Side-chain swaps in a nanobody against a Streptomyces restriction endonuclease

The target, a Streptomyces restriction endonuclease or possibly one domain of it: MQFQQRETTSEWMVERGNPAKGFAQYAHLGAIDELMEKSPELRATIGTDYMVTPDITVSIPDDSAGLMGGAPWLHAAISCKWTIRSDRVQNIRHEFNGLIRHRRGRQPHLITVTAEPLPSRIVAIARGTGELDAVYHVAYDALDQAVRRVGNEKQLADWEECVNLRRILPYERLAETLIRW

The starting nanobody: QVQLQESGGGLVQAGDSLRLSCAASGRTGGIQEMGWFRQAPGKEREFVAGIGWYVSYTHYADFVKGRFTISRDNVKNTVYLQMNSLKPEDTAVYYCAARKNTYEGGEVEEVIYWGQGTQVTVSS

Predicted structure:
Amino acid sequence: MQFQQRETTSEWMVERGNPAKGFAQYAHLGAIDELMEKSPELRATIGTDYMVTPDITVSIPDDSAGLMGGAPWLHAAISCKWTIRSDRVQNIRHEFNGLIRHRRGRQPHLITVTAEPLPSRIVAIARGTGELDAVYHVAYDALDQAVRRVGNEKQLADWEECVNLRRILPYERLAETLIRW
Amino acid sequence: QVQLQESGGGLVQAGDSLRLSCAASGRTGGIQEMGWFRQAPGKEREFVAGIGWYVSYTHYADFVKGRFTISRDNVKNTVYLQMNSLKPEDTAVYYCAARKNTYEGGEVEEVIYWGQGTQVTVSS
């Protein structure tokens, strides 16, 4: 029963364009904003790399509230890209590395959703040692069939490796996966 | 450093509505949540409602029971408390509060800043 309550999606908020510092694991980053107001000369040195705003956030209320309640816990950060060029791969990885490095507490799930038609571009972002959990494709079945029909031997092997490791998944599986995690 | 200016209090009859406003100015960087507390004479200050600064989550004390609604206007840096179906028990000074992460003395601290308060009086 306790696990059911923690895992139900009825408790979750799904929102667009919220900065990471609005969530419990990253709320301490708000002090940097205050520091920049006190000491504007530090802006060039500190920069804005600590400022991460995922495309979509999935969050869970924090019932261990303070005086005014508590910021929700970030459960997942989702990068949504229609297509993925190599510069966008680098940007996604950079943002997700910020979420990894700056957190206090539980690591959010780090996910990319895409409609990218080129399998090699999807494989390029799905690989790696841990910047993101997986890539979810909005037209997965059509793309998988296309790779199997017309992909060369290398394209098929690279694709199948990522699929077998669950690094590339159908978008339809995303909600189920987030509930299970 | 952050300045909180309340407005909208007054004398009303039971069953009436009021809308409180709180404008934040000055050093607003680091604010995580804004909200309202209230204090009746001889009683401790108690939480009423809160709303996230960056994310629009809300919290309400049990005693509001859907009568009060907190909201914000990001452009004006203002939060509102819509108070409906007011009861004499709601008579209090209402304080705007901001929970802020600040860098003091080499450490990050969570600090609450308070407005001066606005009186709400609900007569029978």
């Amino acid at each position: 029963m306790q696990f059911q309550q923690r895992e139900t999606t009825s408790e979750w908020m799904v929102e667009r364009g919220n900065p990471a510092k609005g969530f419990a694991q990253y709320a301490h980053l708000g002090a940097i904003d205050e520091l920049m107001e006190k000491s504007p000369e530090l802006r060039a040195t500190i920069g804005t790399d600590y400022m991460v705003t995922p495309d979509i956030t999935v969050s869970i209320p924090d019932d261990s509230a303070g005086l005014m309640g508590g910021a929700p816990w970030l459960h997942a950060a989702i990068s949504c890209k229609w297509t993925i060029r190599s510069d966008r791969v680098q940007n996604i990885r950079h943002e997700f590395n910020g979420l990894i490095r700056h957190r206090r507490g539980r690591q959010p799930h780090l996910i990319t959703v895409t409609a990218e038609p080129l399998p090699s571009r999807i494989v390029a972002i799905a690989r790696g040692t841990g910047e993101l959990d997986a890539v979810y494709h909005v037209a997965y079945d059509a793309l998988d069939q296309a790779v199997r029909r017309v992909g060369n031997e290398k394209q098929l092997a690279d694709w199948e490796e990522c699929v077998n490791l669950r690094r590339i998944l159908p978008y339809e599986r995303l909600a189920e996966t987030l509930i299970r995690w | 450093q952050v300045q909180l200016q309340e407005s909208g209090g007054g004398l009303v009859q039971a069953g009436d509505s009021l809308r409180l406003s709180c404008a934040a100015s000055g050093r607003t960087g680091g604010i995580q949540e804004m909200g309202w507390f209230r204090q009746a004479p001889g009683k401790e200050r108690e939480f009423v409602a809160g709303i996230g600064w960056y994310v629009s989550y809300t919290h309400y004390a049990d005693f509001v029971k859907g009568r009060f609604t907190i909201s914000r206007d990001n452009v004006k840096n203002t939060v509102y408390l819509q108070m409906n179906s007011l009861k004499p028990e709601d008579t209090a000074v209402y304080y705007c509060a901001a929970r802020k992460n600040t860098y003091e003395g080499g450490e990050v601290e969570e600090v609450i800043y308070w407005g001066q308060g606005t009186q709400v009086t609900v007569s029978s």

Residues are numbered sequentially along each chain, not by an antibody scheme. One side of the target's site is helical, with small A27 and A31 near charged D33, E34, E37 and K38, and it meets the binder's CDR1 and CDR3 loops. Another part is a target loop running through L67, M68 and P72, where M68 rests against binder E33, F37, F47 and A97. The binder's CDR2 reaches both this loop and target residues N18 to F23. All structures and effects on binding described here are computed, not measured in a laboratory.

Trial 1. Carrying Y57H and N101I, the binder is predicted to bind less well than the starting design. In CDR2, Y57 lies against target G70, A71 and P72, whereas histidine keeps P72 and shifts toward M13 and P61. In CDR3, N101 donates a hydrogen bond to the target's A27 backbone, which isoleucine cannot do, and the new side chain only grazes the helix. Either change could be responsible, and neither is kept.

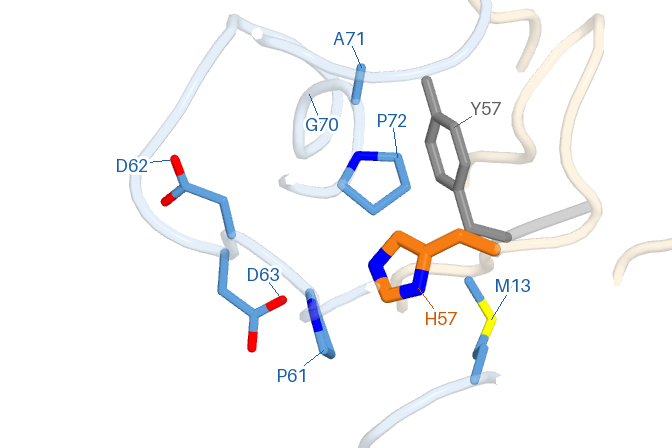
Y57H near target M13, P61 and P72, with the old side chain gray, the new one orange and target residues blue. Each close-up shows one of several predicted models, with close polar atoms joined by dashes; only those that persist from model to model count as bonds in the text.

Trial 2. G29D with E33A is predicted to leave binding about unchanged. In CDR1, G29 makes a backbone hydrogen bond to target E37, and aspartate replaces it with contact against D33 and E37, bringing like charges together. Alanine at binder 33 hardly reaches target M68, but binder R99 gains hydrogen bonds to the target backbone at L67 and G69. Gains may offset losses, and the starting design stays.

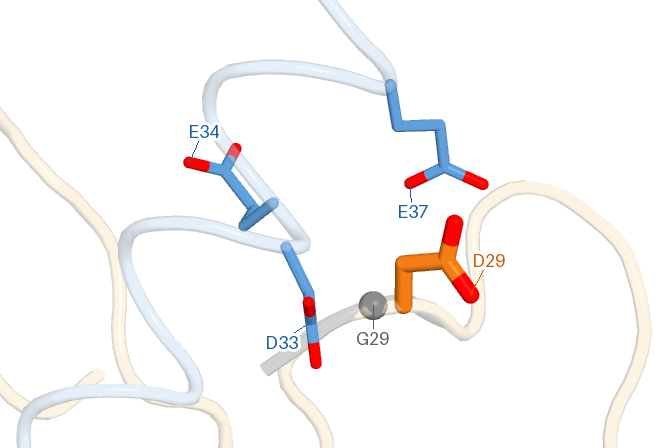
G29D beside target D33, E34 and E37.

Trial 3. When S56T and A98R are modeled, the complex is severely destabilized, and no reliable pose emerges. Binder S56 in CDR2 has no consistent target contact, and A98 in CDR3 only brushes target M68, so lost contacts do not explain the result. Arginine may be too bulky for the base of CDR3, but that is a guess. The pair is dropped.

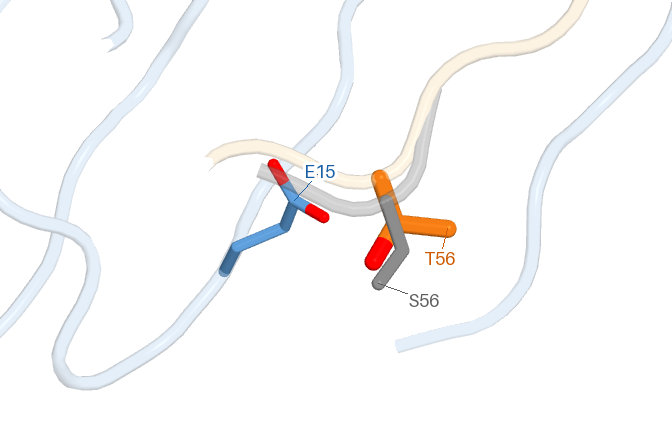
S56T with target E15.

Trial 4. With E33M and N101Y, the predicted binding matches the best design so far. Methionine in CDR1 covers target M68 and G69, and binder R99 again bonds to the G69 backbone. Tyrosine in CDR3 gives up the hydrogen bond to target A27 but lies along A27, H28 and A31. Added packing may make up for the missing bond, yet with no net gain neither swap is adopted.

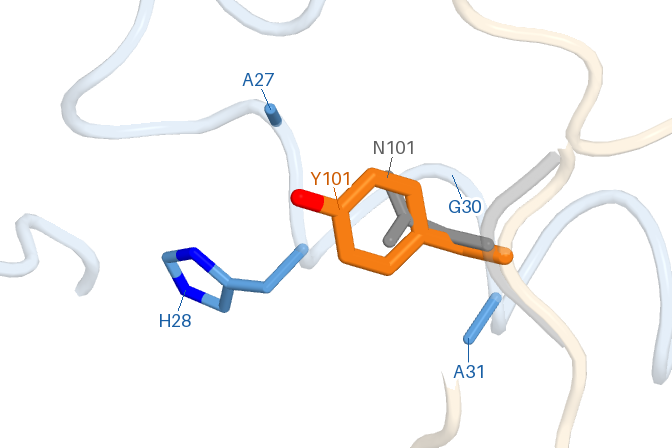
N101Y against target A27, H28 and A31.

Trial 5. Y57I with K100R is a large predicted impairment, and the binder cannot be placed with confidence. Originally, binder Y57 covers target G70 to P72 and K100 touches E34. Branched isoleucine may fit the loop less well than a flat ring, while arginine keeps the charge of lysine but changes its shape. Without a trustworthy structure the cause stays open, and both are discarded.

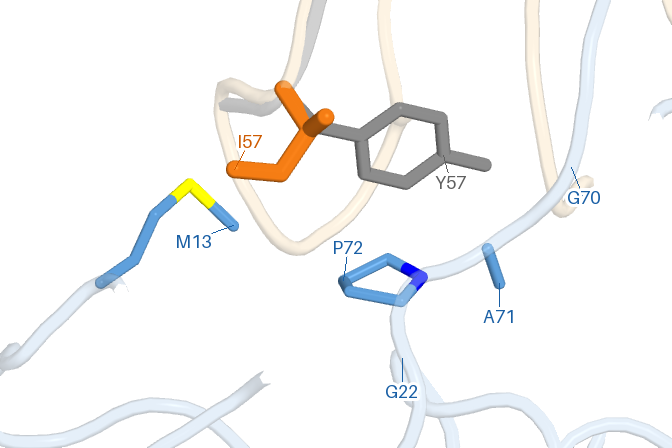
Y57I near target G70, A71 and P72, with the variant laid onto the earlier design's pose.

Trial 6. Carrying G29P and E104Y, the binder is impaired in predicted binding. Proline, which has no backbone NH, touches target D33 and loses the hydrogen bond to E37. In CDR3, E104 sits near the like charge of target E34 but forms a salt bridge with K38, whereas tyrosine finds no lasting partner. Losing these polar links plausibly outweighs the relief from repulsion, and the starting design stays.

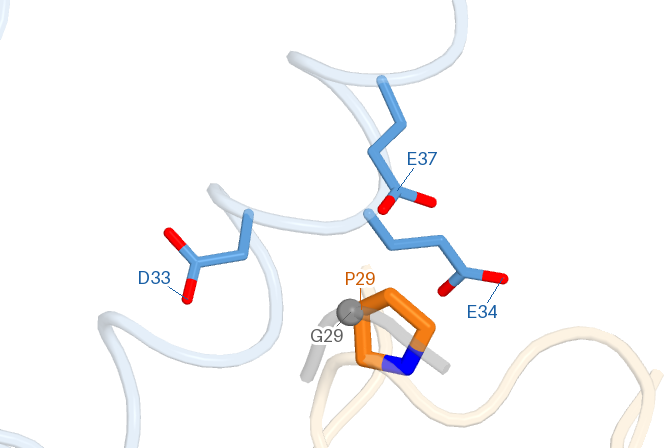
G29P beside target D33, E34 and E37.

Trial 7. R27V with Y103L is predicted to weaken binding. In CDR1, R27 rests against target K38, while the shorter valine makes no stable contact, and nearby binder G29 loses its bond to E37. In CDR3, Y103 holds target E34 and K38 through backbone hydrogen bonds, whereas leucine packs against A31, I32 and L35. That nonpolar contact looks reasonable, so the cost may lie in CDR1. Neither swap is kept.

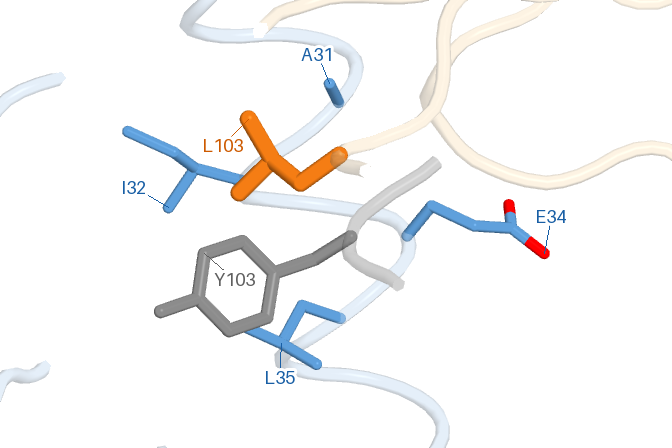
Y103L with target A31, I32, E34 and L35.

Trial 8. When Y54S and Y103E are modeled, the complex is greatly destabilized. In CDR2, Y54 spreads over target P19, K21 and G22 and hydrogen bonds to D33, but serine scarcely reaches this surface. Glutamate at binder 103 preserves the backbone bonds to target E34 and K38. The contacts therefore point to the missing ring at 54, although extra negative charge near an acidic helix may contribute. Both swaps are dropped.

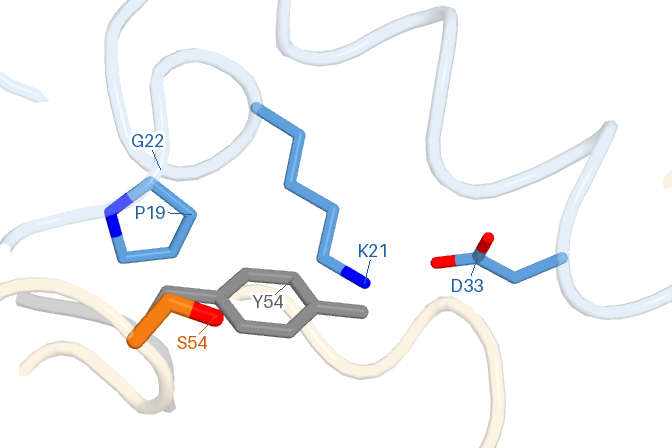
Y54S with target P19, K21, G22 and D33.

Trial 9. With E33I and Y103F, the binder outperforms the best design so far in the prediction. Isoleucine keeps the contact with target M68 without placing a charge beside that nonpolar side chain. Binder R99 bonds to the target's G69 backbone, as it does with alanine or methionine at 33. Phenylalanine trades the backbone bonds of Y103 for packing against target A31, I32 and L35. Better nonpolar matching is a likely reason, though the credit cannot be divided. Both swaps are carried forward.

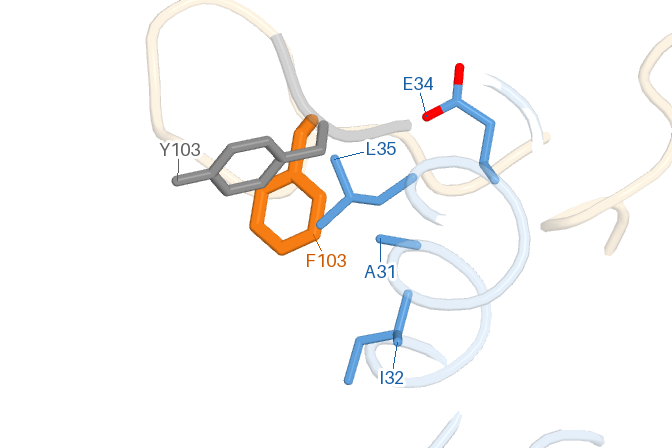
Y103F with target A31, I32, E34 and L35.

Trial 10. T102S with F103N is a predicted impairment. In CDR3, T102 touches and hydrogen bonds to target E34, but serine, despite keeping a hydroxyl, does not stay engaged. Asparagine retains only target A31 from the patch that F103 covers, and binder N101 and V108 lose their contact with A31. CDR3 seems to loosen along the helix, and the trial 9 design stays.

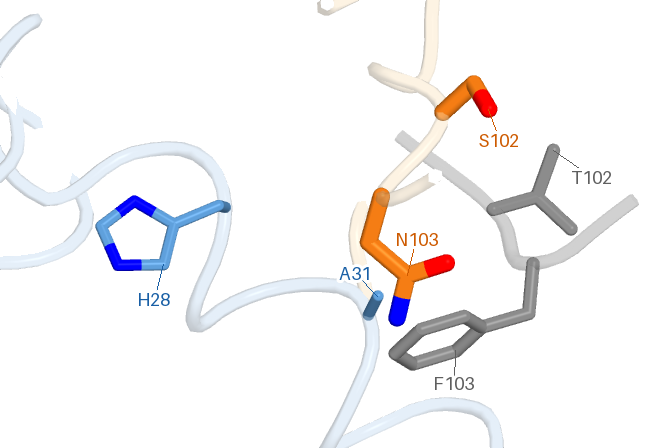
F103N and T102S near target H28 and A31, with the old binder laid onto the new pose.

Trial 11. Carrying Y54R and N101I, the binder is predicted to bind far more weakly. Arginine forms a salt bridge with target D33, but it approaches the positive K21 and gives up the ring's contacts with P19 and G22. Isoleucine touches target A27 and A31 without the hydrogen bond of N101, and binder Q32 loses its bonds to the K21 and A27 backbones. A new salt bridge apparently cannot offset these losses, and neither swap is retained.

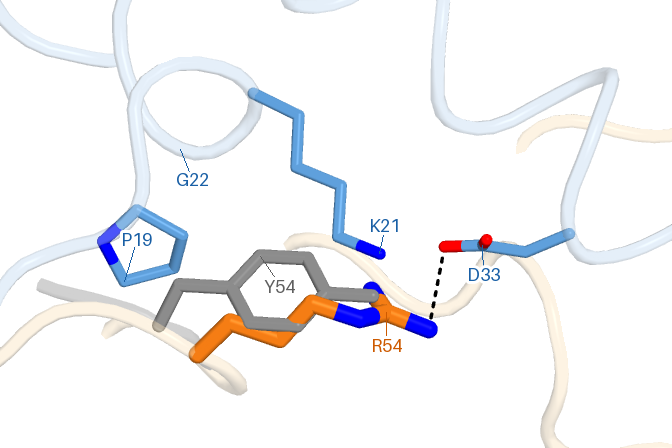
Y54R among target P19, K21, G22 and D33.

Trial 12. R27Y with V55T is predicted to strengthen binding. Tyrosine touches target E37 and K38 as R27 does, but without a positive charge next to K38. In CDR2, threonine keeps valine's contacts with target G22 and F23 and lets go of N18. Its neighbor, binder S56, now hydrogen bonds to target E15 through both backbone and side chain, while Y54 loses its bond to D33. Reduced repulsion and the new CDR2 bonds may both help, and the two swaps are carried forward.

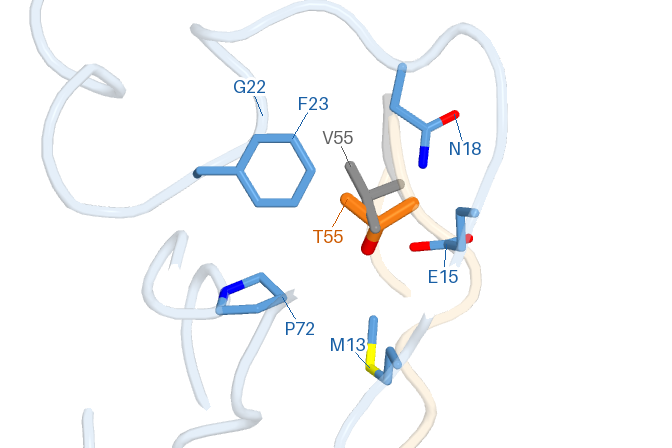
V55T with target E15, N18, G22 and F23.

Trial 13. When Y27K and Y57M are modeled, the complex is destabilized. Lysine keeps contact with target E37 but not K38, whose charge it shares. In the best design so far, binder Y57 packs against target M13, P61, G69 and P72 and hydrogen bonds to D63. Methionine preserves much of that packing but has no hydroxyl for D63. Either loss could matter, and both tyrosines stay.

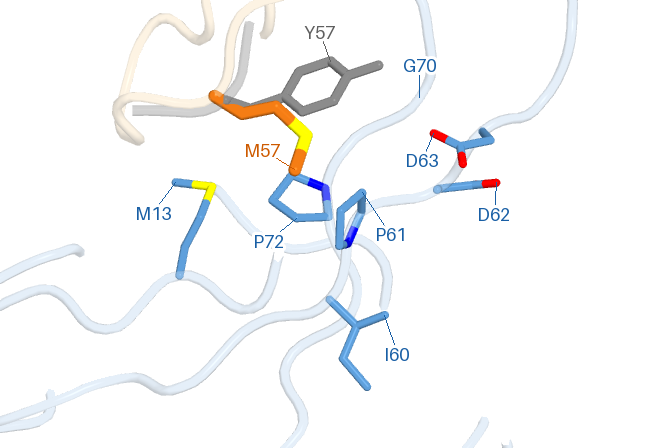
Y57M near target M13, P61, D63 and P72.

Trial 14. With Y27N and T28S, predicted binding is level with the best design so far. Asparagine leaves target K38, touching E34 and E37 and bonding to the E34 backbone. Serine at binder 28, like threonine, only skims E37. Meanwhile, binder K100 and T102 lose their salt bridge and hydrogen bond to E34. The exchange appears to balance, suggesting that position 27 need not be aromatic. The swaps are not adopted.

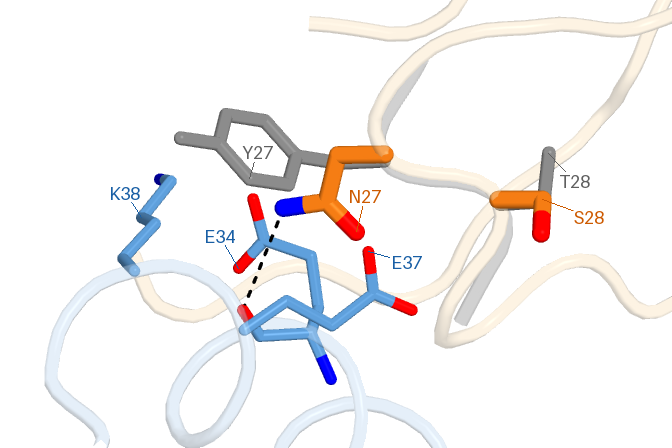
Y27N and T28S beside target E34, E37 and K38.

Trial 15. T102V with I112T is a severe predicted impairment. Valine has the shape of threonine but no hydroxyl to bond with target E34, and it barely meets H28 and A31. At the end of CDR3, I112 packs against target L67, a contact that the smaller, polar threonine does not hold. CDR1 also loses contacts with target G30, E37 and K38, suggesting a wider shift of the binder. Both swaps are discarded.

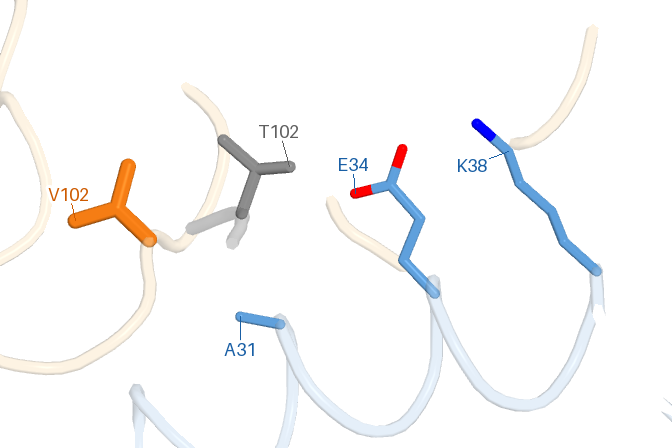
T102V near target A31, E34 and K38.

Trial 16. Carrying Y57F and V108N, the binder is predicted to bind less well. Phenylalanine still touches target M13 and P61 but loses G69, P72 and the hydrogen bond to D63. In CDR3, asparagine exchanges valine's packing against target H28 and A31 for a bond to the H28 backbone, while binder N101 loses its bond to A27. The missing hydroxyl and the disturbed CDR3 are both plausible causes, and neither swap is kept.

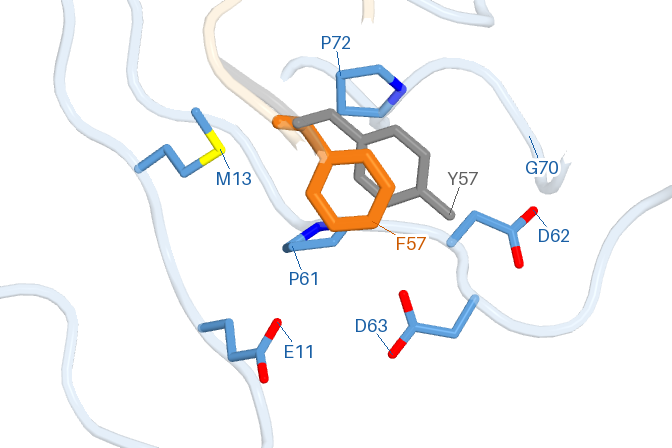
Y57F near target M13, P61, D63 and P72.

Trial 17. I33L with F103S is predicted to leave binding about the same. Leucine keeps target M68 and touches G70 in place of G69. Serine gives up the packing of F103 against target A31 and L35 but makes a backbone hydrogen bond to E34. Position 103 thus seems able to engage the helix in different ways, unless leucine is masking a loss. The trial 12 design stays.

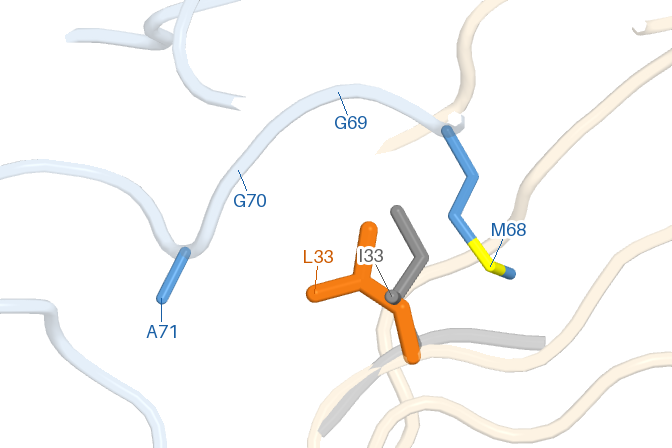
I33L beside target M68, G69 and G70.

The best design overall comes from trial 12. It carries R27Y, E33I, V55T and Y103F, has a confidently modeled interface, and is predicted to bind better than the start.

Its sequence: QVQLQESGGGLVQAGDSLRLSCAASGYTGGIQIMGWFRQAPGKEREFVAGIGWYTSYTHYADFVKGRFTISRDNVKNTVYLQMNSLKPEDTAVYYCAARKNTFEGGEVEEVIYWGQGTQVTVSS

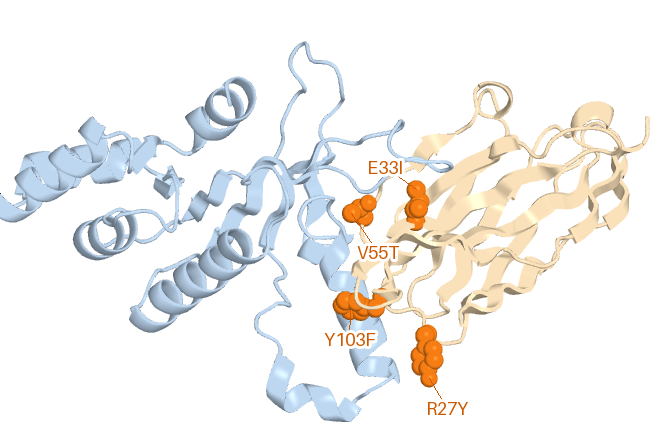
The whole final complex, with the target pale blue, the binder pale orange and the side chains that differ from the start as orange spheres.

What does this target want from a binder? Since the swaps come in pairs, each preference is an inference. In CDR2, the predictions favor tyrosine at 54, over target P19, K21 and G22, and tyrosine at 57, between M13, P61 and P72 with its hydroxyl toward D63. Every variant that replaces either one fares worse. Between them, binder T55 and S56 go with hydrogen bonding to target E15.

Around target L67 and M68, the predictions favor nonpolar cover from binder I33, F37, F47 and I112, with R99 bonding to the G69 backbone. Along the target helix, they favor an uncharged residue at binder 27 that reaches E37, such as tyrosine or asparagine, together with G29 bonding to E37, T102 facing E34 and V108 against H28 and A31. Binder N101 suits the target's A27 backbone, though tyrosine is tolerated there. F103 suits target A31 and L35, but the serine variant suggests that its ring is not essential.

The predictions argue against positive charge beside target K21 or K38, proline at binder 29, isoleucine at 101, and polar replacements at 108 or 112. They also call for caution with bulk at 98 and with seemingly mild swaps of T102.